Scientist: The target is acyl carrier protein from Cyanophyceae: MQSHESQDIERSVCELLKDIVGSQRQLCLRHRLVKDLKIDSDVLSFEFAIPLQEKLKIDVPDDEWLNVYTIEDAINLLKRYQSK

The starting design is an antibody Fv: VH: EVQLVESGPALVKPTQTLTLTCSFSGFSVSTDDIYISWIRQPPGKALEWLALIDLDEDSNYITYSSSLKTRLTISKDTSKSQVVLTMTNMDPVDTATYYCARNTFLNPNGNTGLDLWGRGTLVTVSS VL: QPVLTQPPSASGTPGQRVTISCSGSSSNIGRVIISWYQQVPGTAPKLLIYGNNERPSGVPDRFSGSKSATSASLAISGLQSEDEADYYCAAKVGIGEPNIVFGGGTKLTVL

In silico complex, binder last:
Amino acid sequence: MQSHESQDIERSVCELLKDIVGSQRQLCLRHRLVKDLKIDSDVLSFEFAIPLQEKLKIDVPDDEWLNVYTIEDAINLLKRYQSK
Amino acid sequence: EVQLVESGPALVKPTQTLTLTCSFSGFSVSTDDIYISWIRQPPGKALEWLALIDLDEDSNYITYSSSLKTRLTISKDTSKSQVVLTMTNMDPVDTATYYCARNTFLNPNGNTGLDLWGRGTLVTVSS
Amino acid sequence: QPVLTQPPSASGTPGQRVTISCSGSSSNIGRVIISWYQQVPGTAPKLLIYGNNERPSGVPDRFSGSKSATSASLAISGLQSEDEADYYCAAKVGIGEPNIVFGGGTKLTVL
Repeated sequence: MQSHESQDIERSVCELLKDIVGSQRQLCLRHRLVKDLKIDSDVLSFEFAIPLQEKLKIDVPDDEWLNVYTIEDAINLLKRYQSK
Repeated sequence: EVQLVESGPALVKPTQTLTLTCSFSGFSVSTDDIYISWIRQPPGKALEWLALIDLDEDSNYITYSSSLKTRLTISKDTSKSQVVLTMTNMDPVDTATYYCARNTFLNPNGNTGLDLWGRGTLVTVSS
Repeated sequence: QPVLTQPPSASGTPGQRVTISCSGSSSNIGRVIISWYQQVPGTAPKLLIYGNNERPSGVPDRFSGSKSATSASLAISGLQSEDEADYYCAAKVGIGEPNIVFGGGTKLTVL
């Protein structure tokens, strides 16, 4: 499903990350959320994963998020659980 | 050959500081996210995780067991392929086999767990 | 951090299927990723299962992992005498972090 919904996922992920790390921060898909972007794991749970699922109306099992390390991982996870 | 080898004293006295070295070989720290953990096991008892350090030279990510945090320091010297753990104020209850182990993250499959272990080194704390 | 509870012992006879459970005392086990380690007496632990149910290369397919909302299980089918060992579950709980917490271990005896 490469539509405006897929672009909504990528945009929402990047916008929320900029809110967390600062709007001037340059983001790359390969950036690691904890190691490169320096985001605490608790912040990722409460300020990234949960709000992102609510905004996008995508329901992802909690343990699937534990395999997410990079920005691209988060995007691909949300795409996998996106429903028509 | 991919290896982890623990080294350090077999015997320490109570109140002394234990220093353990994990020497690693056969894998590059510039590939995949690689972390080294220290785990201990008192004789006949369960495994207890102690500390973890990121091997990436540009990272200072470190985490400690909450119950032992004030006694532990972990550091690395990637030029020597070593990770060092110090544990202060040793007590006979700290007698255990100490292991170092590798944890790697493999995208897209995520964390593979502790996929490589050293053989361990027994540290006895005696009076 | 979750506390992982395992039965202290389990037993079976050769050829049988044995399961070893792992449960969380204070948190929903469905929210963590479980791995399993085998430790033959006198040796270092060996990774047996990661990612709840994945086998690393070299682990026979008679070892399997599963997880529900409330518990995780290691199953060993076609039990063999060399399976006599201690088995530990471990949990990963943080997004983007490799931190692991071990269970108390289960001693498996092959009768």

How does it sit on the target?

Colleague: It has no reliably predicted placement. All the structures and outcomes here are computed, with the interface judged in a model rather than measured. HC and LC mark the binder's heavy and light chains, and numbering runs sequentially along each chain.

Scientist: What does LC R31N+K92L do, in CDR-L1 and CDR-L3?

Colleague: Neither original residue has contacts we can trust. The pair is expected to hurt. The variant has no settled placement either, so contacts cannot explain why.

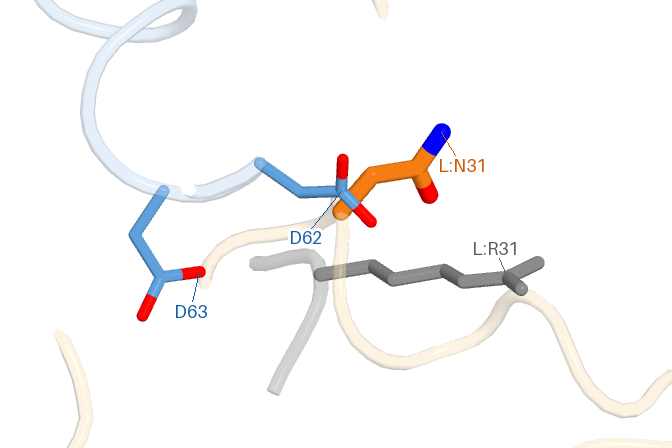
LC R31N is shown near target D62 and D63, with the old side chain gray, the new one orange and target residues blue. Dashes in these pictures mark polar contacts in a single prediction; the text counts only contacts that most of the models share.

Scientist: And LC K92R+G94S, both in CDR-L3?

Colleague: Again there are no dependable earlier contacts. This step is predicted to improve binding and becomes the working design. LC R92 hydrogen-bonds to the backbone of target L66, while LC S94 grazes target S41 and L66. Arginine's reach may anchor the loop, though the two mutations aren't separated.

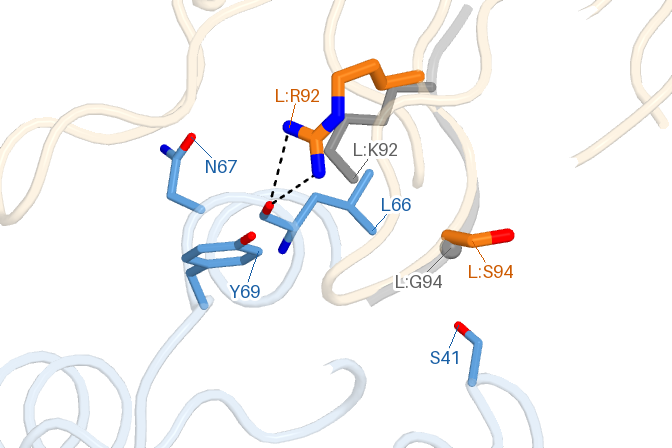
LC K92R+G94S is shown with target S41, L66, N67 and Y69.

Scientist: What about HC N103L, in CDR-H3?

Colleague: The asparagine has no consistent target contact. Replacing it is expected to help greatly, and the mutation is kept. Leucine makes no lasting contact either, but HC Y35 and Y61 now pack against target K35, with HC Y35 also hydrogen-bonding to it. HC D33 loses its contacts with target R32 and Y69. The benefit is probably indirect, perhaps through loop shape.

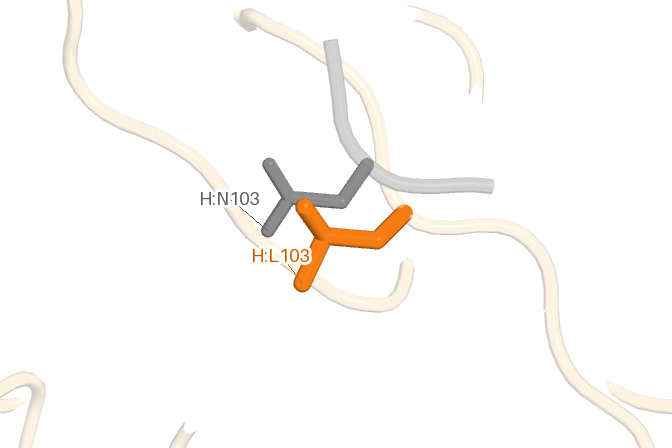
HC N103L is shown, with no target residue near enough to draw.

Scientist: Suppose we add HC G110M, in CDR-H3, with LC R92V?

Colleague: The backbone of HC G110 hydrogen-bonds to target Y69, and LC R92 by now bonds to target L66, N67 and Y69. The variant is expected to be a far weaker binder, with no reliable placement. Valine cannot make arginine's side-chain bonds, and methionine may crowd the loop.

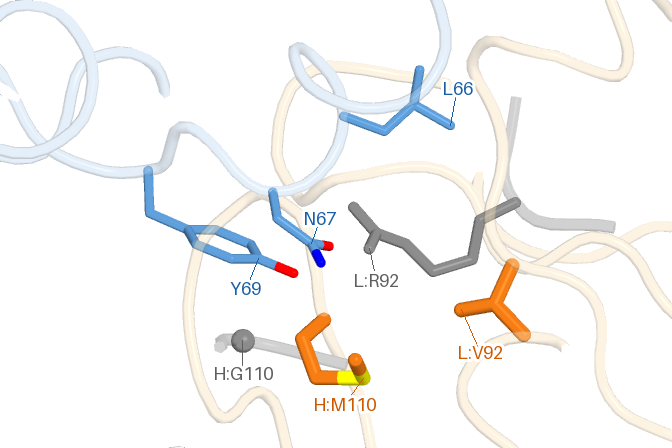
HC G110M + LC R92V is overlaid on the earlier pose, beside target L66, N67 and Y69.

Scientist: How does LC V93I+P98M fare, in CDR-L3?

Colleague: LC V93 only brushes target L66, and LC P98 has no regular partner. The pair is predicted to improve binding and joins the working design. Isoleucine still just brushes, but LC M98 and R92 now pack against target Y69, and LC G30 gains a backbone bond to target D63. LC E97 trades its hydrogen bond to target S41 for packing and leaves target V34. Covering the tyrosine ring plausibly contributes.

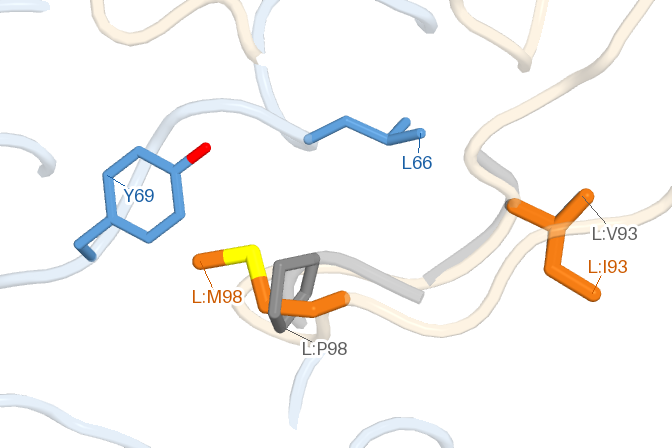
LC V93I+P98M is shown with target L66 and Y69.

Scientist: What happens with HC N111Q + LC R31K?

Colleague: HC N111, in CDR-H3, hydrogen-bonds to target N67, and LC R31 packs and forms a salt bridge with target D62. This step is expected to hurt. Glutamine hardly touches its partner, and lysine keeps the packing without the bridge. HC N109 and LC R92 also lose their bonds to target N67. Side-chain geometry seems to matter even when the chemistry is conserved.

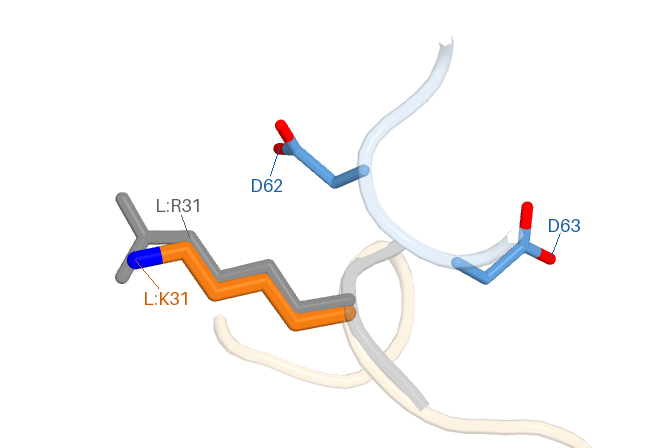
LC R31K is shown with target D62 and D63.

Scientist: And LC R92K+S94G+M98P, which restores three starting residues?

Colleague: LC R92 engages target L66, N67 and Y69, LC S94 skims the surface, and LC M98 rests on target Y69. The reversal is predicted to impair binding. Lysine still bonds to target L66 and Y69 but loses the N67 bond and the packing. Glycine still skims, and proline has no steady partner. Thinner coverage of this patch is a likely cause.

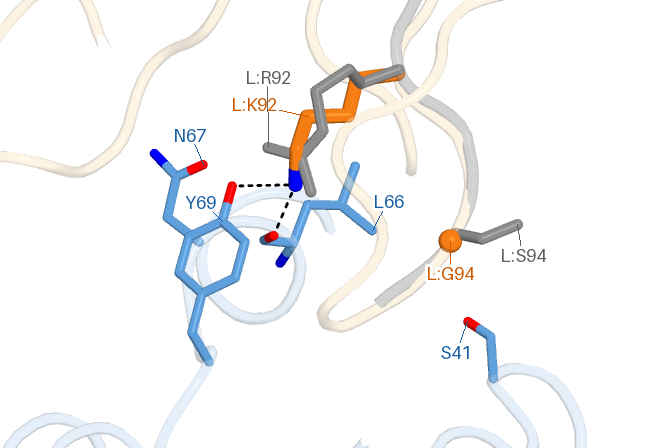
LC R92K+S94G is shown with target S41, L66, N67 and Y69.

Scientist: What of HC S59R + LC N52Q, in CDR-H2 and CDR-L2?

Colleague: The serine lightly touches target K35, and the asparagine hydrogen-bonds to target D63. The pair is expected to hurt badly, leaving no trustworthy placement. Arginine may be repelled by target R32 and K35, or glutamine may be too long for the bond.

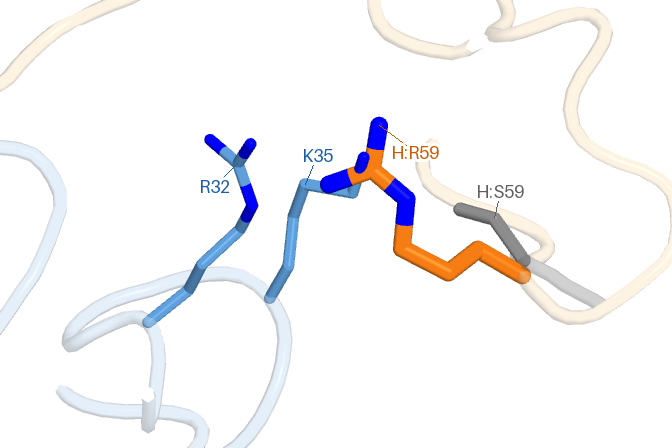
HC S59R is overlaid on the earlier pose, beside target R32 and K35.

Scientist: How about HC Y35F+G110N with LC G96K?

Colleague: HC Y35, in CDR-H1, now only grazes target K35. The backbones of HC G110 and LC G96 bond to target Y69 and L66, respectively. This is expected to be a much weaker binder, and its position is uncertain. Both glycines may occupy turns with little room for side chains, but no single mutation can be blamed.

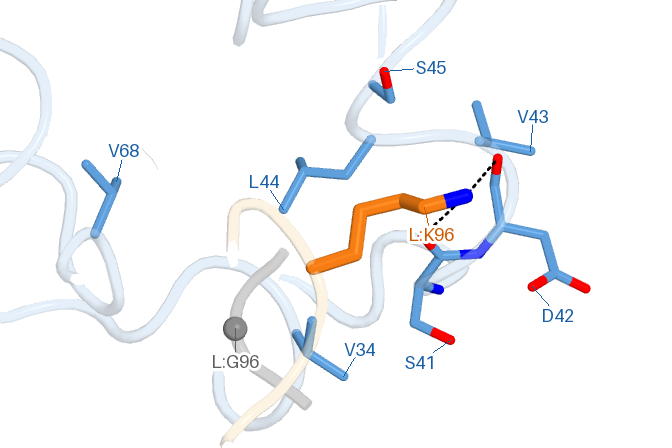
LC G96K is shown with target residues including V34, S41, L44 and V68.

Scientist: And LC G30S+R31Q+G96F?

Colleague: LC G30 and G96 make backbone bonds to target D63 and L66, while LC R31 pairs with target D62. The combination is predicted to impair binding severely, and no clear arrangement emerges. Losing the positive charge or forcing a ring into CDR-L3 could each account for that.

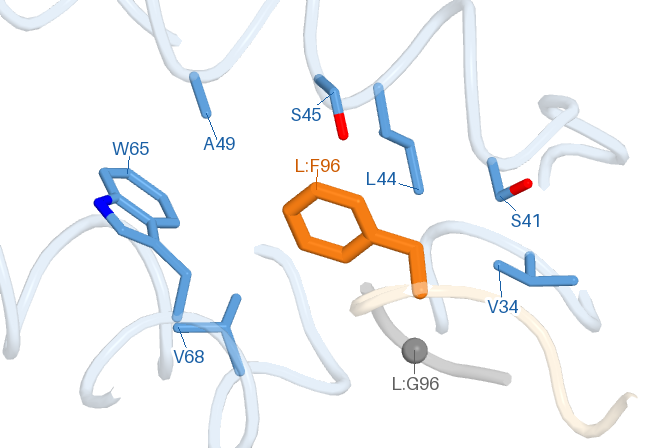
LC G96F is shown with target residues including S41, L44, W65 and V68.

Scientist: What does LC R31H+S94L give?

Colleague: It replaces the arginine bridging to target D62 and the serine at the edge of target S41 and L66. It is expected to hurt greatly, with no dependable contacts to inspect. Histidine is shorter and mostly neutral, so probably replaces arginine poorly, and leucine may add unwelcome bulk.

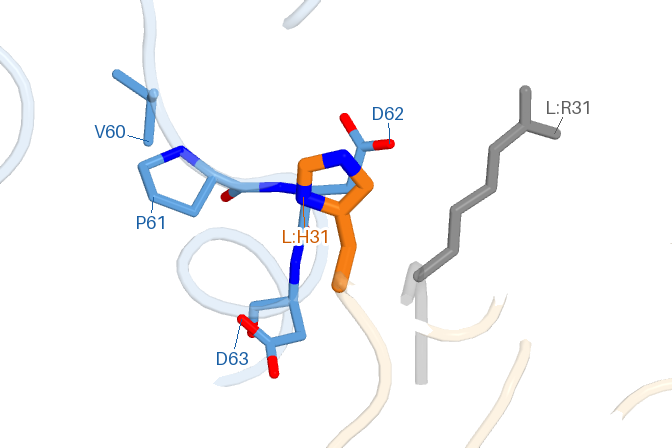
LC R31H is overlaid on the earlier pose, beside target V60, P61, D62 and D63.

Scientist: What about LC I95F, in CDR-L3?

Colleague: Isoleucine lies against target L44, S45 and W65, with its backbone bonded to target S41. Binding is predicted to stay about the same, so the working design stands. The ring reaches target L33, L44, F48, A49, W65 and V68, and HC D56 gains a salt bridge to target R32. However, HC Y61 loses its packing on target V34 and K35, and LC G30 its backbone bond, which may offset the gains.

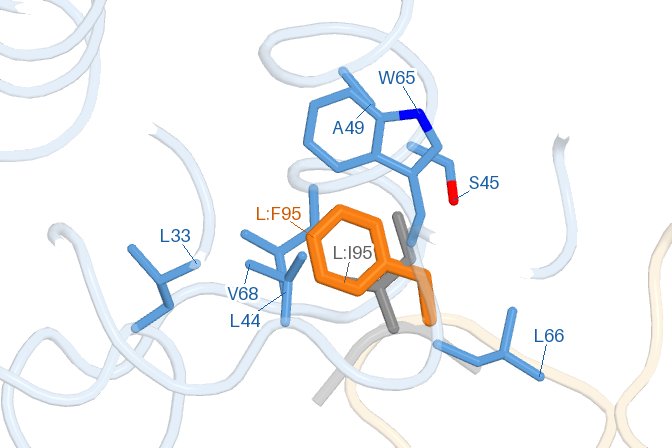
LC I95F is shown with target residues including L33, L44, A49, W65 and V68.

Scientist: And LC I33Y, in CDR-L1?

Colleague: That isoleucine sits against target L66. With tyrosine, the design is expected to be a far weaker binder and cannot be placed reliably. The larger, more polar ring probably fits this hydrophobic contact poorly.

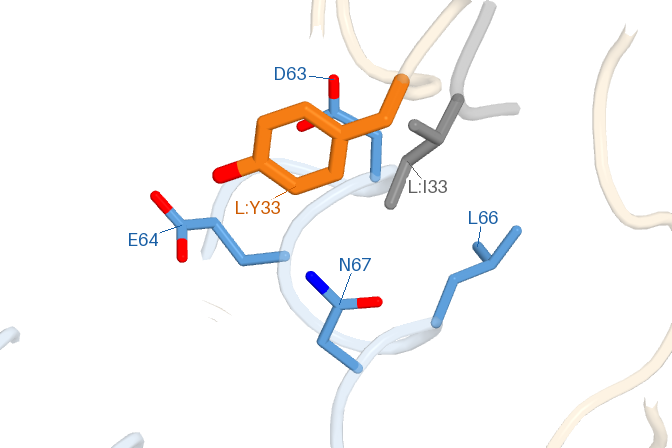
LC I33Y is overlaid on the earlier pose, beside target D63, E64, L66 and N67.

Scientist: How does HC G110L + LC I33A compare with the working design?

Colleague: The original residues supply a backbone bond to target Y69 and the packing against target L66. This step is predicted to impair binding sharply, again without a settled placement. Alanine may be too small where tyrosine seems too large, although leucine in place of glycine could also be responsible.

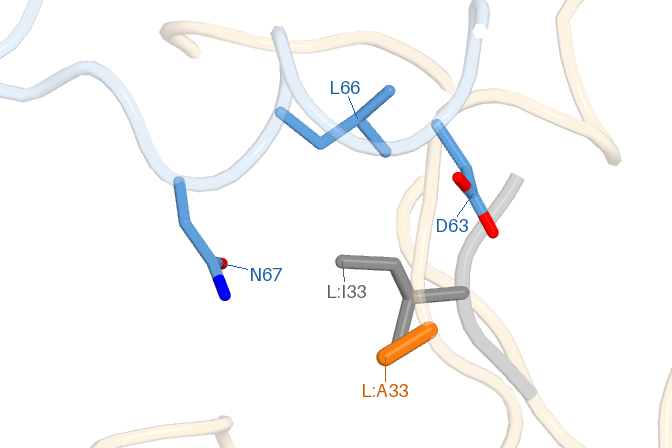
LC I33A is overlaid on the earlier pose, beside target D63, L66 and N67.

Scientist: What comes of HC F105K+N109W, in CDR-H3?

Colleague: HC F105 leans on target Y69, and the HC N109 backbone bonds to target N67. The pair is expected to hurt severely, and the placement becomes uncertain. Lysine removes an aromatic partner for the tyrosine, while tryptophan may overcrowd the loop.

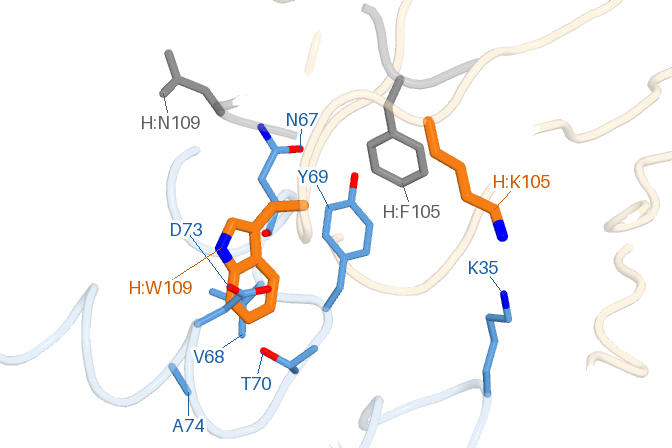
HC F105K+N109W is overlaid on the earlier pose, near target residues including K35, N67 and Y69.

Scientist: And LC G30D, in CDR-L1?

Colleague: The glycine bonds backbone to backbone with target D63. The mutation is expected to make little difference and isn't kept. Aspartate preserves that bond but brings negative charge near target D62, apparently at little cost.

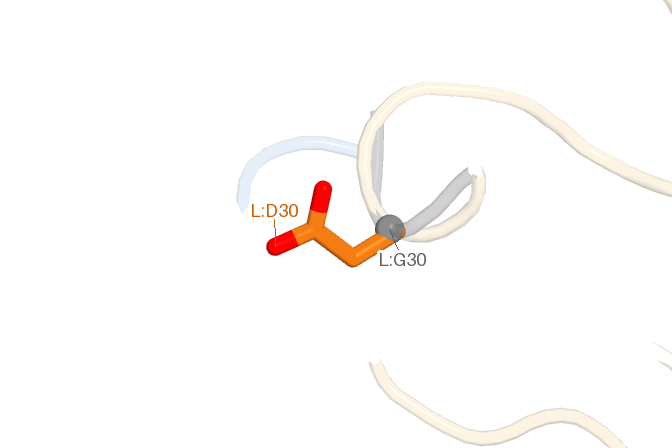
LC G30D is shown, with no target residue near enough to draw.

Scientist: What about HC T31D with LC I95F+I100V?

Colleague: HC T31, in CDR-H1, and LC I100, in CDR-L3, have no consistent contacts, while LC I95 lies against target L44, S45 and W65. Together the mutations are predicted to improve binding, and they are kept. Phenylalanine again spreads across the hydrophobic patch, and HC D56 bridges to target R32. HC Y61 loses target K35 but this time retains V34, and LC G30 and G96 lose their backbone bonds. Since LC I95F alone changes little, one or both companions presumably contribute indirectly, as neither gains a contact.

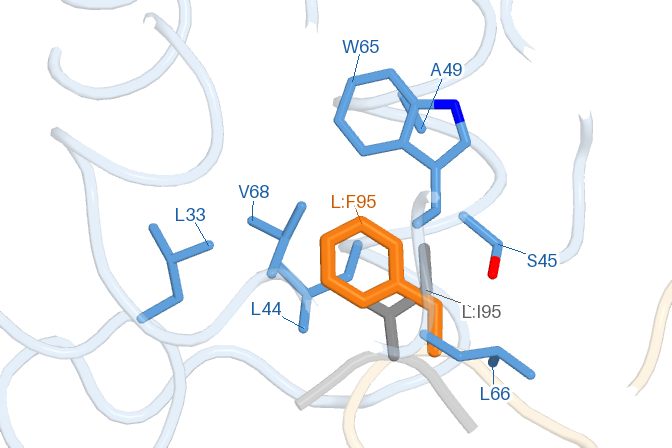
LC I95F is shown among target L33, L44, S45, A49, W65, L66 and V68.

Scientist: Which design comes out best overall?

Colleague: That one, carrying HC T31D+N103L and LC K92R+V93I+G94S+I95F+P98M+I100V. It has a confidently modelled interface and is expected to be a far stronger binder than the start: VH: EVQLVESGPALVKPTQTLTLTCSFSGFSVSDDDIYISWIRQPPGKALEWLALIDLDEDSNYITYSSSLKTRLTISKDTSKSQVVLTMTNMDPVDTATYYCARLTFLNPNGNTGLDLWGRGTLVTVSS VL: QPVLTQPPSASGTPGQRVTISCSGSSSNIGRVIISWYQQVPGTAPKLLIYGNNERPSGVPDRFSGSKSATSASLAISGLQSEDEADYYCAARISFGEMNVVFGGGTKLTVL

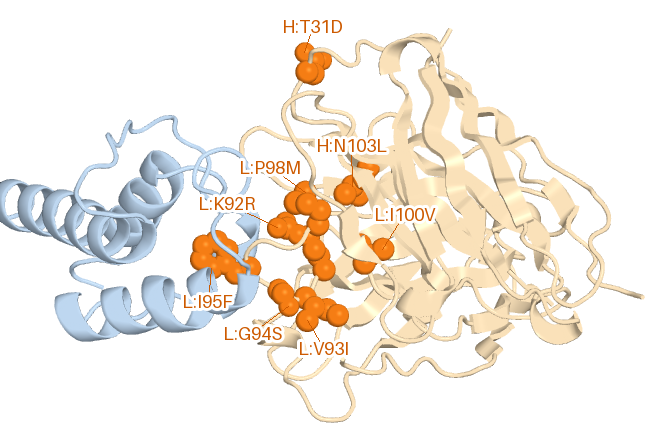
The final complex is shown with the target pale blue, the binder pale orange and side chains that differ from the start as orange spheres.

Scientist: So what does this target want from a binder?

Colleague: The predictions favor close coverage of target L66, N67 and Y69. That means arginine at LC 92 and asparagine at HC 111 for hydrogen bonds, backbone bonds from HC N109 and G110, and hydrophobic packing from LC I33, LC M98 and HC F105. The patch around target L44 and W65 accepts isoleucine or phenylalanine at LC 95, and leucine is favored at HC 103 without direct contact.

They also favor complementary charges, with LC R31 and framework LC K67 facing target D62 and D63, and HC D54 and D56 facing target K35 and R32. They argue against a bulky ring at LC 33. Replacing LC R31, LC R92, LC G96 or HC G110 also looks unfavorable, though that evidence comes from combined mutations.